# Nanobody substitutions at the surface of an anti-sigma factor antagonist

The target is an anti-sigma factor antagonist from Mycobacteriales, or possibly one domain of it. Its site spans helices and adjoining loops, with small polar residues beside hydrophobic ones. The binder is a 124-residue nanobody. All structures and binding effects described here are computed, and none is measured.

Target sequence: MTADESGLGPQHFDVIVEWRDQDVVLSVSGELDLVTAPDLSESVALVLEKSPSAVVIDLSDVGFLASAGMSLLASTHQQLGGTAGFAVVADGPATGRPLTLVGLDEVFGIYATVDEALVAIHAGRS

Starting nanobody, numbered sequentially along the chain: QVQLVESGGSLVQPGGSLRLSCAASGRNFIVLEVGWFRQAPGKEREFVAAIESANDATNYADSAKGRFTLSRDNTKNTVYLQMNSLKPDDTAVYYCAARVIDIEDKPLTPDYYWGQGTQVTVSS

Structure prediction before any mutation:
């Protein structure tokens, strides 16, 4: 899929980065797929340069999560390798259910809210 | 390491049907998507169809729509391509490809793992 074919494609995709002390939250909106996953990957690379203590990827505003997006989430978790906490915020049929059905909830933590994700990360790292 | 094994390729008459299978085997892996590609003699490999594991969403190339159907057996990590109304132009080696998270490999890649292919021949 290209932006020209829909006029609504990657131009509606966005990543907003918020730092909370040493933790970072990347809030993603739009569709996370093969076309848009590279944009999220770039944002992740930039925040990792600052050595965060926790990385949370918030998919609450994502309307569609394709396999390419799921692959990027898993690779981000592996890239961190325990040097920072990692969690995904996803709740509902567009994001949370697909992640659970493929079994990614056994790879990284999946939570309904950013606050729950950060609590879980900090509890596991204490 | 994940291995993909295709089966079901055969010689068939025009108008006939075949069911191809793609089985994923290995340890510590998650299959996100399975696709079928084909390569006819002298042509580039082309997309045929794919199915997402999470929601069974399917996508078909124009050449396959209405004639080919993907399905998945979750209990066996197997995807089937039912091919009906076969034409001589469908003659090709059919490859299974899967987007996989292999928990033992690092780093993870967005590319497909590929099977070895199964020959489909449609001729009188």
């Amino acid at each position: 899929m290209t932006a020209d074919e829909s006029g609504l494609g990657p131009q509606h995709f966005d990543v907003i980065v918020e730092w909370r002390d040493q933790d970072v939250v990347l809030s993603v909106s739009g569709e996370l797929d093969l076309v848009t996953a590279p944009d999220l990957s770039e944002s992740v690379a930039l925040v990792l340069e600052k050595s965060p203590s926790a990385v949370v990827i918030d998919l609450s505003d994502v309307g569609f999560l394709a396999s390419a997006g799921m692959s990027l989430l898993a690779s981000t978790h592996q890239q961190l390798g325990g040097t920072a906490g990692f969690a995904v915020v996803a709740d509902g049929p567009a994001t949370g259910r697909p992640l659970t059905l493929v079994g990614l909830d056994e790879v990284f933590g999946i939570y309904a809210t950013v606050d729950e994700a950060l609590v879980a990360i900090h509890a596991g790292r204490s | 390491q994940v291995q993909l094994v295709e089966s079901g390729g055969s010689l068939v008459q025009p108008g006939g049907s075949l069911r191809l299978s793609c089985a994923a085997s290995g340890r510590n892996f998650i299959v996100l998507e399975v696709g079928w590609f084909r390569q006819a003699p002298g042509k580039e490999r082309e997309f045929v169809a794919a199915i997402e594991s999470a929601n069974d969403a399917t996508n078909y190339a124009d050449s396959a729509k209405g004639r080919f159907t993907l399905s998945r057996d979750n209990t066996k990590n197997t995807v089937y391509l039912q091919m009906n109304s076969l034409k001589p132009d469908d003659t090709a080696v059919y490859y299974c490809a899967a987007r996989v998270i292999d928990i033992e490999d690092k780093p993870l890649t967005p590319d497909y793992y590929w099977g070895q292919g199964t020959q489909v021949t449609v001729s009188s």

Initially, the binder's CDR1 covers the target's Ser67, Met70, Ser71, Val102 and Leu104. CDR2 meets the target's Ser67 backbone and Pro98, while CDR3 stretches from Ser67 to Gln78. Each mutant is made from and compared with the best design so far, the incumbent. All substitutions are in the binder.

## 1. Mutant I30R, E33L, A54E

I30R, E33L and A54E give a much poorer predicted binder, with no reliable pose. The binder's Ile30 originally rests on the target's Val102 and Leu104, Glu33 hydrogen-bonds to target Ser67, and Ala54 meets target Pro98. Placing charges against hydrophobic surface while removing a hydrogen-bond acceptor probably explains the loss.

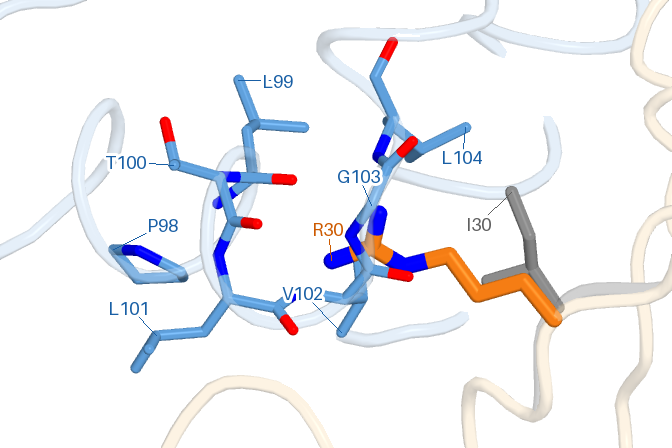
I30R near target Val102 and Leu104, with the mutant laid onto the earlier pose, the old side chain gray, the new one orange and target residues blue. Here and below, any dashes link polar atoms that lie close in one sampled model; a bond that most other predictions lack is treated as absent in the text.

## 2. Mutant I101W, T109I

With I101W and T109I, computed binding falls sharply. No dependable complex emerges. The binder's Ile101 had fitted against the target's Ala74 and Leu104, where tryptophan may be too bulky. Binder Thr109 had no lasting contact, though changing it could affect the shape of CDR3.

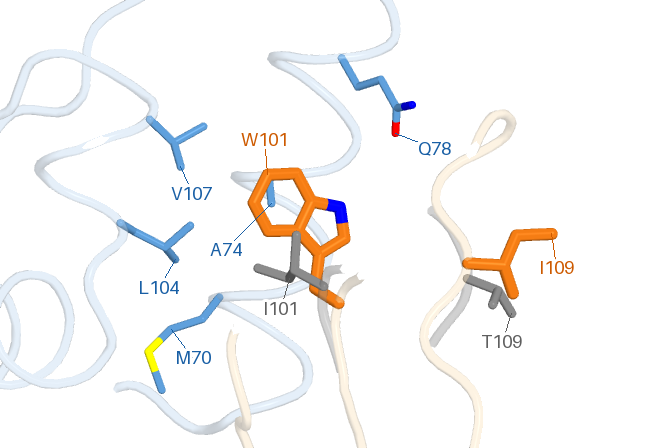
I101W and T109I, shown with target Ala74, Gln78 and Leu104.

## 3. Mutant R99G, P107A

R99G and P107A bring a predicted loss and leave the pose uncertain. Glycine removes the binder's Arg99 side chain, which hydrogen-bonded to target Ser67 and lay against Ala68. Binder Pro107 only grazed target Gln78, but both substitutions could loosen CDR3.

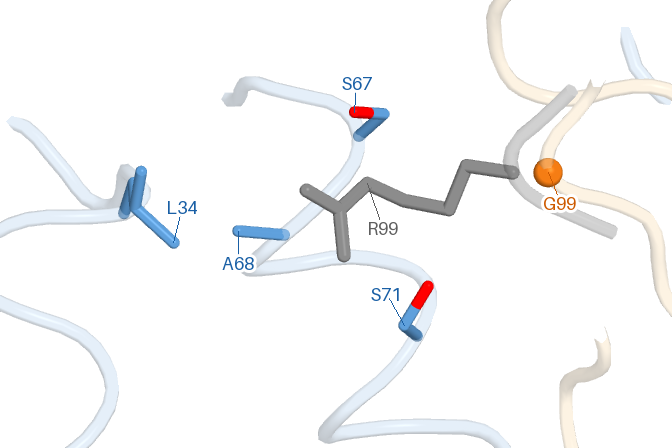
R99G beside target Ser67, Ala68 and Ser71.

## 4. Mutant I30M, L32S, R99D

Combining I30M, L32S and R99D makes a far poorer predicted binder that cannot be placed reliably. The binder's Leu32 had spanned the target's Ser67, Met70, Ser71 and Val102, which serine is probably too small to cover. Aspartate reverses the charge facing target Ser67, and methionine puts a more flexible chain where isoleucine met target Val102 and Leu104.

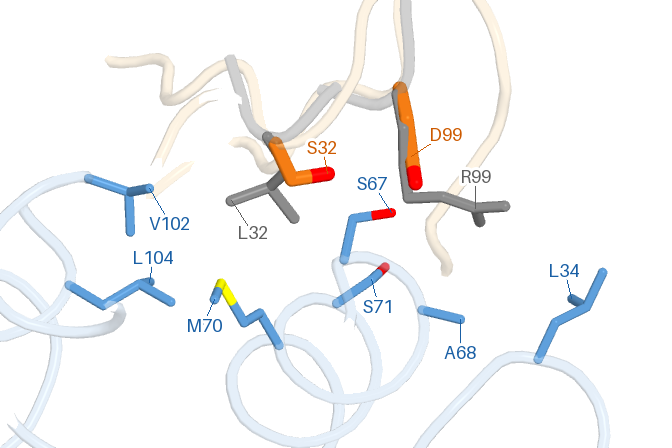
R99D and L32S laid onto the earlier pose, near target Ser67, Met70 and Val102.

## 5. Mutant A54L, I101E

For A54L with I101E, the predicted loss is large, and the pose is unresolved. Leucine may crowd the target's Pro98, which alanine already reached. Glutamate brings a charge to the nonpolar surface of target Ala74 and Leu104, where shedding water is likely to be costly.

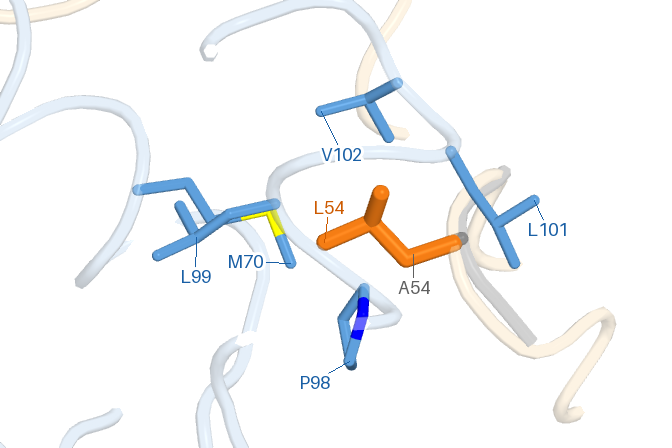
A54L laid onto the earlier pose, near target Met70, Pro98 and Val102.

## 6. Mutant A54G, R99H

A54G and R99H yield a better predicted binder, which becomes the incumbent. The binder's Gly54 skims the target's Met70, Pro98, Leu101 and Val102, where alanine pressed on Pro98. Binder His99 gives up arginine's hydrogen bond and only brushes target Ser67 and Ser71. Elsewhere, binder Asn55 gains a hydrogen bond to the target's Leu65 backbone. Losing a methyl group may let CDR2 settle closer, although the two substitutions cannot be credited separately.

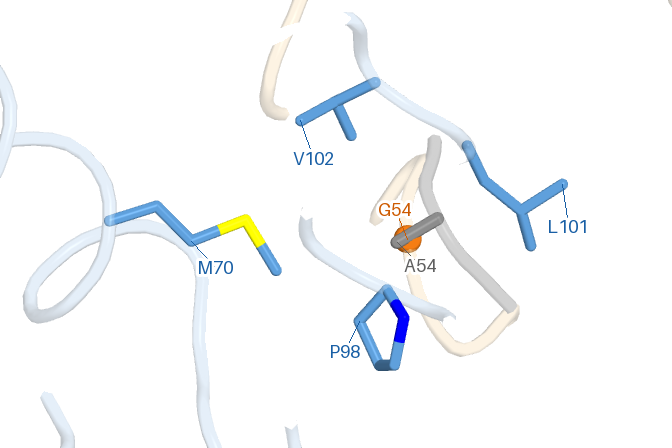
A54G beside target Met70, Pro98, Leu101 and Val102.

## 7. Mutant L32M, G54E

After L32M and G54E, computed binding goes down steeply, with no trustworthy pose. Methionine keeps binder position 32 hydrophobic but lacks leucine's branched shape against target Met70 and Val102. Glutamate adds bulk and charge near target Pro98, where glycine may leave little room to spare.

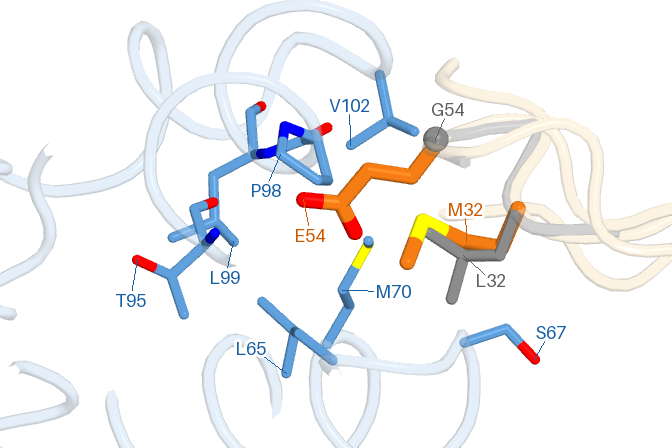
L32M and G54E laid onto the earlier pose, near target Met70, Pro98 and Val102.

## 8. Mutant L32Q, P110T

L32Q and P110T cause a large predicted loss, and the binder's placement becomes uncertain. Glutamine offers a polar amide where leucine met the target's Met70 and Val102, probably a poor match. Threonine replaces a rigid proline that rests on target Ser71 in the incumbent.

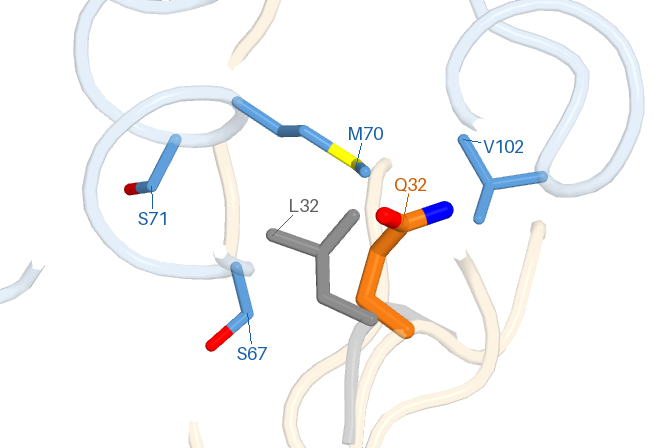
L32Q laid onto the earlier pose, among target Ser67, Met70, Ser71 and Val102.

## 9. Mutant L32V, N55S, A57S

The mutant carrying L32V, N55S and A57S is a much poorer predicted binder. The binder's Val32 keeps target Ser67 and Met70 but loses Ser71 and Val102. Binder Ser55 stays against target Phe64 without the hydrogen bond to the Leu65 backbone, and Ser57 loses alanine's faint contact with Phe64. The shorter side chains at 32 and 55 appear to lack the necessary reach.

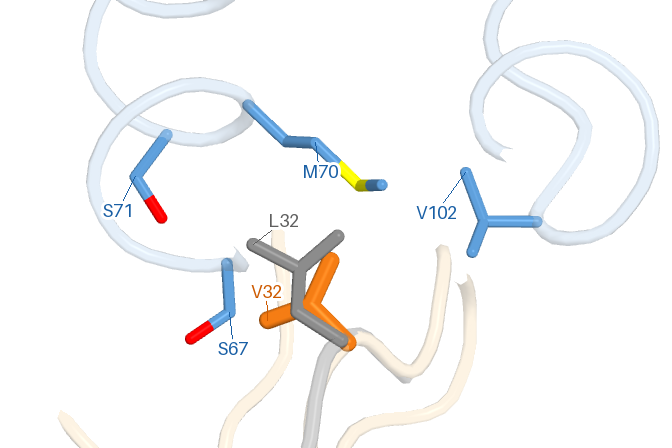
L32V among target Ser67, Met70, Ser71 and Val102.

## 10. Mutant G54Y, I101N

With G54Y and I101N, computed binding drops a long way. No convincing pose remains. Tyrosine may not fit where glycine lay near the target's Met70 and Pro98. Asparagine makes binder position 101 polar, although the incumbent's isoleucine touches target Ala74 and Leu104 only lightly.

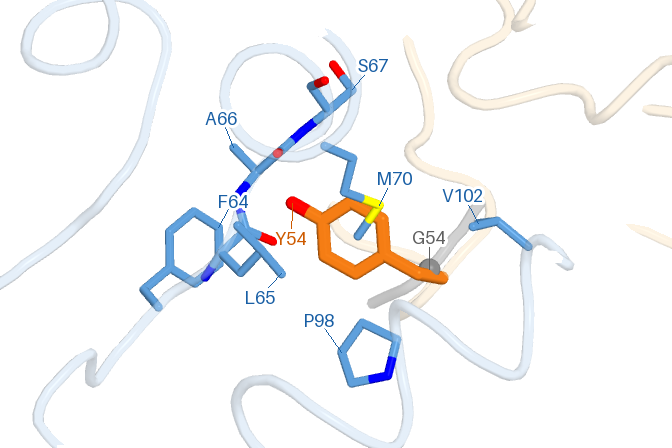
G54Y laid onto the earlier pose, near target Phe64, Met70 and Pro98.

## 11. Mutant L32F, K106S

L32F and K106S amount to a predicted loss. The binder's Phe32 retains target Ser67, Met70 and Ser71 but trades Val102 for Leu104, suggesting that the ring sits differently from leucine. Binder Ser106 just reaches target Gln78, whereas the incumbent's lysine has no persistent contact.

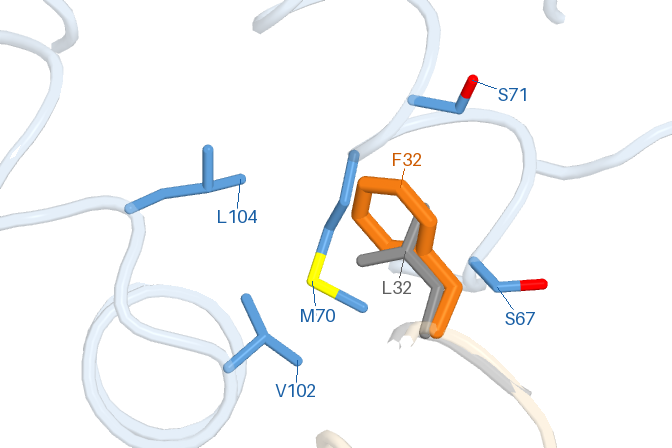
L32F beside target Met70, Val102 and Leu104.

## 12. Mutant S53I, P107T, L108V

S53I, P107T and L108V produce a large predicted gain and are all carried forward. The binder's Ile53 lies against target Val102, which serine scarcely reached. Binder Thr107 touches target Gln78 less than proline did. Where binder Leu108 leaned on Gln78, Val108 hydrogen-bonds to it through the backbone and meets target Val107. Binder His99 also gains a hydrogen bond to target Ser71. Added hydrophobic contact and a reseated CDR3 plausibly share the credit.

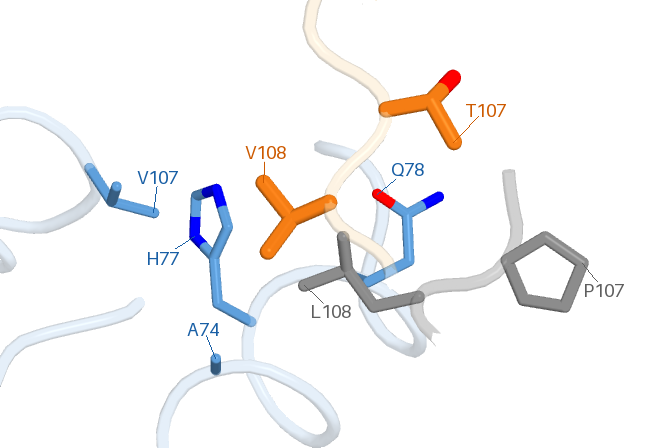
L108V and P107T near target Gln78 and Val107, with the old binder laid onto the new pose.

## 13. Mutant L32I, I53Y

On introducing L32I and I53Y, computed binding goes down. The binder's Ile32 keeps leucine's contacts with target Met70, Ser71 and Val102 and adds Ser67, but Tyr53 largely loses Val102. Binder Ile101 and Pro110 pick up target Leu104 and Ser75, respectively. The looser fit on Val102 may outweigh these additions, though the contacts do not settle the cause.

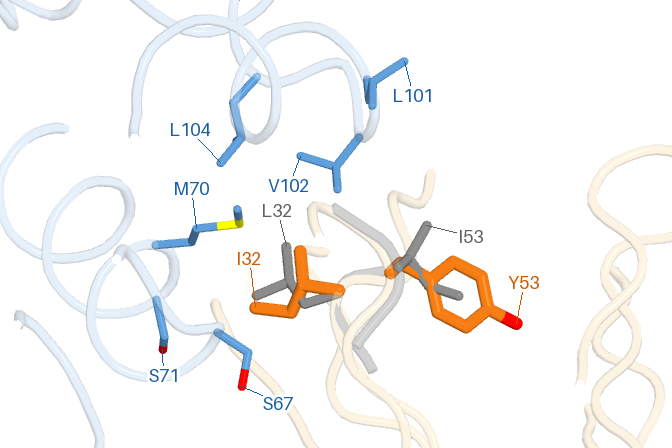
L32I and I53Y near target Met70, Ser71 and Val102.

## 14. Mutant E52P, I103L, K106F

Together, E52P, I103L and K106F make a far poorer predicted binder. Proline loses the binder's Glu52 contact with target Ala66 and its hydrogen bond to the Ser67 backbone. Binder Glu33 also lets go of Ser67, while Ile30 and Asn55 leave target Gly103 and Phe64. Binder Leu103, like isoleucine, only grazes target Val107. New contacts, including binder Phe106 on target Ala74 and Gln78 and a His99 hydrogen bond to target Ser67, apparently cannot make up for the disrupted polar network.

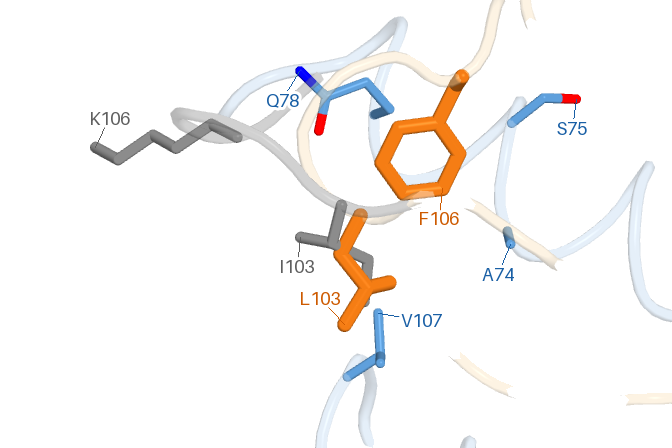
K106F and I103L near target Ala74, Gln78 and Val107, with the old binder laid onto the new pose.

## 15. Mutant E33Q, V108S, P110N

E33Q, V108S and P110N lead to a large predicted loss. The binder's Gln33 drops the hydrogen bond to target Ser67, perhaps because an amide is a weaker acceptor than a carboxylate. Binder Ser108 bonds to target Ser75 in place of valine's contacts with Gln78 and Val107, and Asn110 stays peripheral. Binder Asn55 and His99 lose their bonds to target Leu65 and Ser71, suggesting a wider shift.

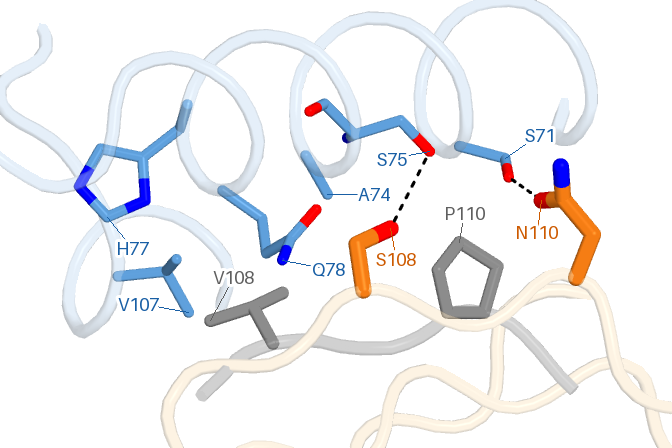
V108S and P110N near target Ser71, Ser75, Gln78 and Val107.

## 16. Mutant V31L, K106G

With V31L and K106G, computed binding goes up, and both join the incumbent. Before and after, these binder positions only brush target Val102 and Gln78, respectively. Binder His99 gains a hydrogen bond to target Ser67, while Ile30 and Asn55 lose contact with target Gly103 and Phe64. The direct contacts do not explain the gain, which may come from subtle changes in loop shape.

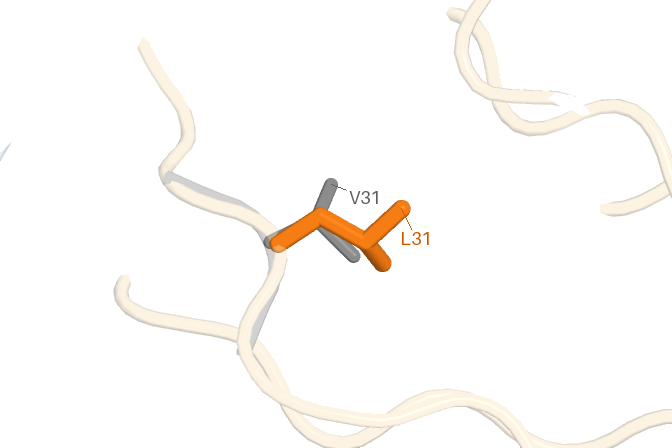
V31L, with no target residue close enough to be drawn.

## 17. Mutant I30L, H99Q, T107P

The combination of I30L, H99Q and T107P is a much poorer predicted binder. The binder's Leu30 keeps target Leu104 but exchanges Val102 for Gly103. Binder Gln99 loses histidine's hydrogen bonds to target Ser67 and Ser71, perhaps because a flexible amide is harder to position than a ring. Binder Pro107 stays marginal at target Gln78, and Val108 loses target Val107. Smaller rearrangements around target Phe64 and Leu104 do not appear to compensate.

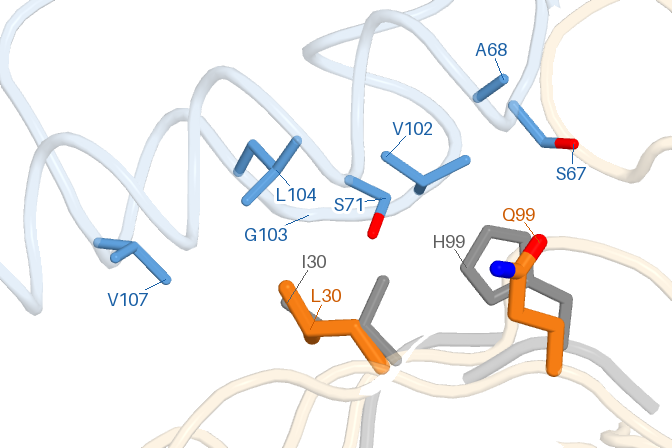
I30L and H99Q near target Ser67, Ser71, Val102 and Leu104.

## What the predictions favor

The best design is mutant 16, carrying V31L, S53I, A54G, R99H, K106G, P107T and L108V. It is a far better predicted binder than the starting nanobody, and its interface is modelled with confidence.

Final sequence: QVQLVESGGSLVQPGGSLRLSCAASGRNFILLEVGWFRQAPGKEREFVAAIEIGNDATNYADSAKGRFTLSRDNTKNTVYLQMNSLKPDDTAVYYCAAHVIDIEDGTVTPDYYWGQGTQVTVSS

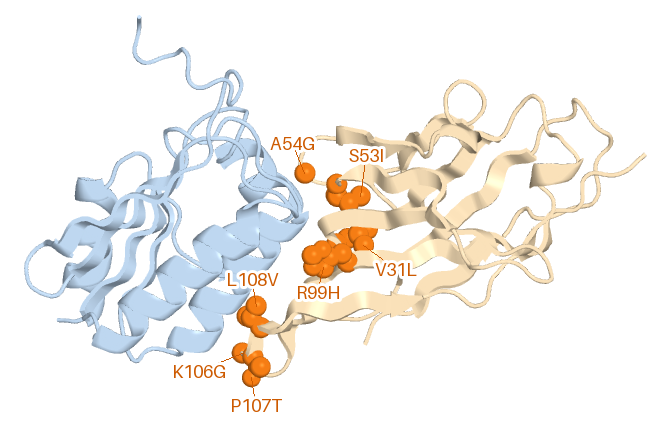
The final complex, with the target pale blue, the binder pale orange and side chains that differ from the start as orange spheres.

Every mutant combines substitutions, so preferences at single positions are inferences. The predictions favor a polar network around the target's Ser67, built from the binder's Glu33, Glu52 and His99. Binder His99 also bonds to target Ser71, and Asn55 to the target's Leu65 backbone.

Around that network, they favor medium-sized, branched hydrophobic side chains. The binder's Ile30, Leu32 and Ile53 converge on target Val102, with Ile30 also covering Leu104 and Leu32 covering Met70. Binder Ile101 meets target Ala74, and Val108 meets target Val107 while its backbone bonds to Gln78. Small residues suit CDR2, with Gly54 near target Pro98 and Ala57 on target Phe64.

The predictions argue against bulk or charge at binder position 54, polar or very large residues at 101, and loss of the hydrogen bonds to target Ser67. They also favor keeping leucine at binder position 32, since every mutant that replaces it, even conservatively, is a poorer predicted binder.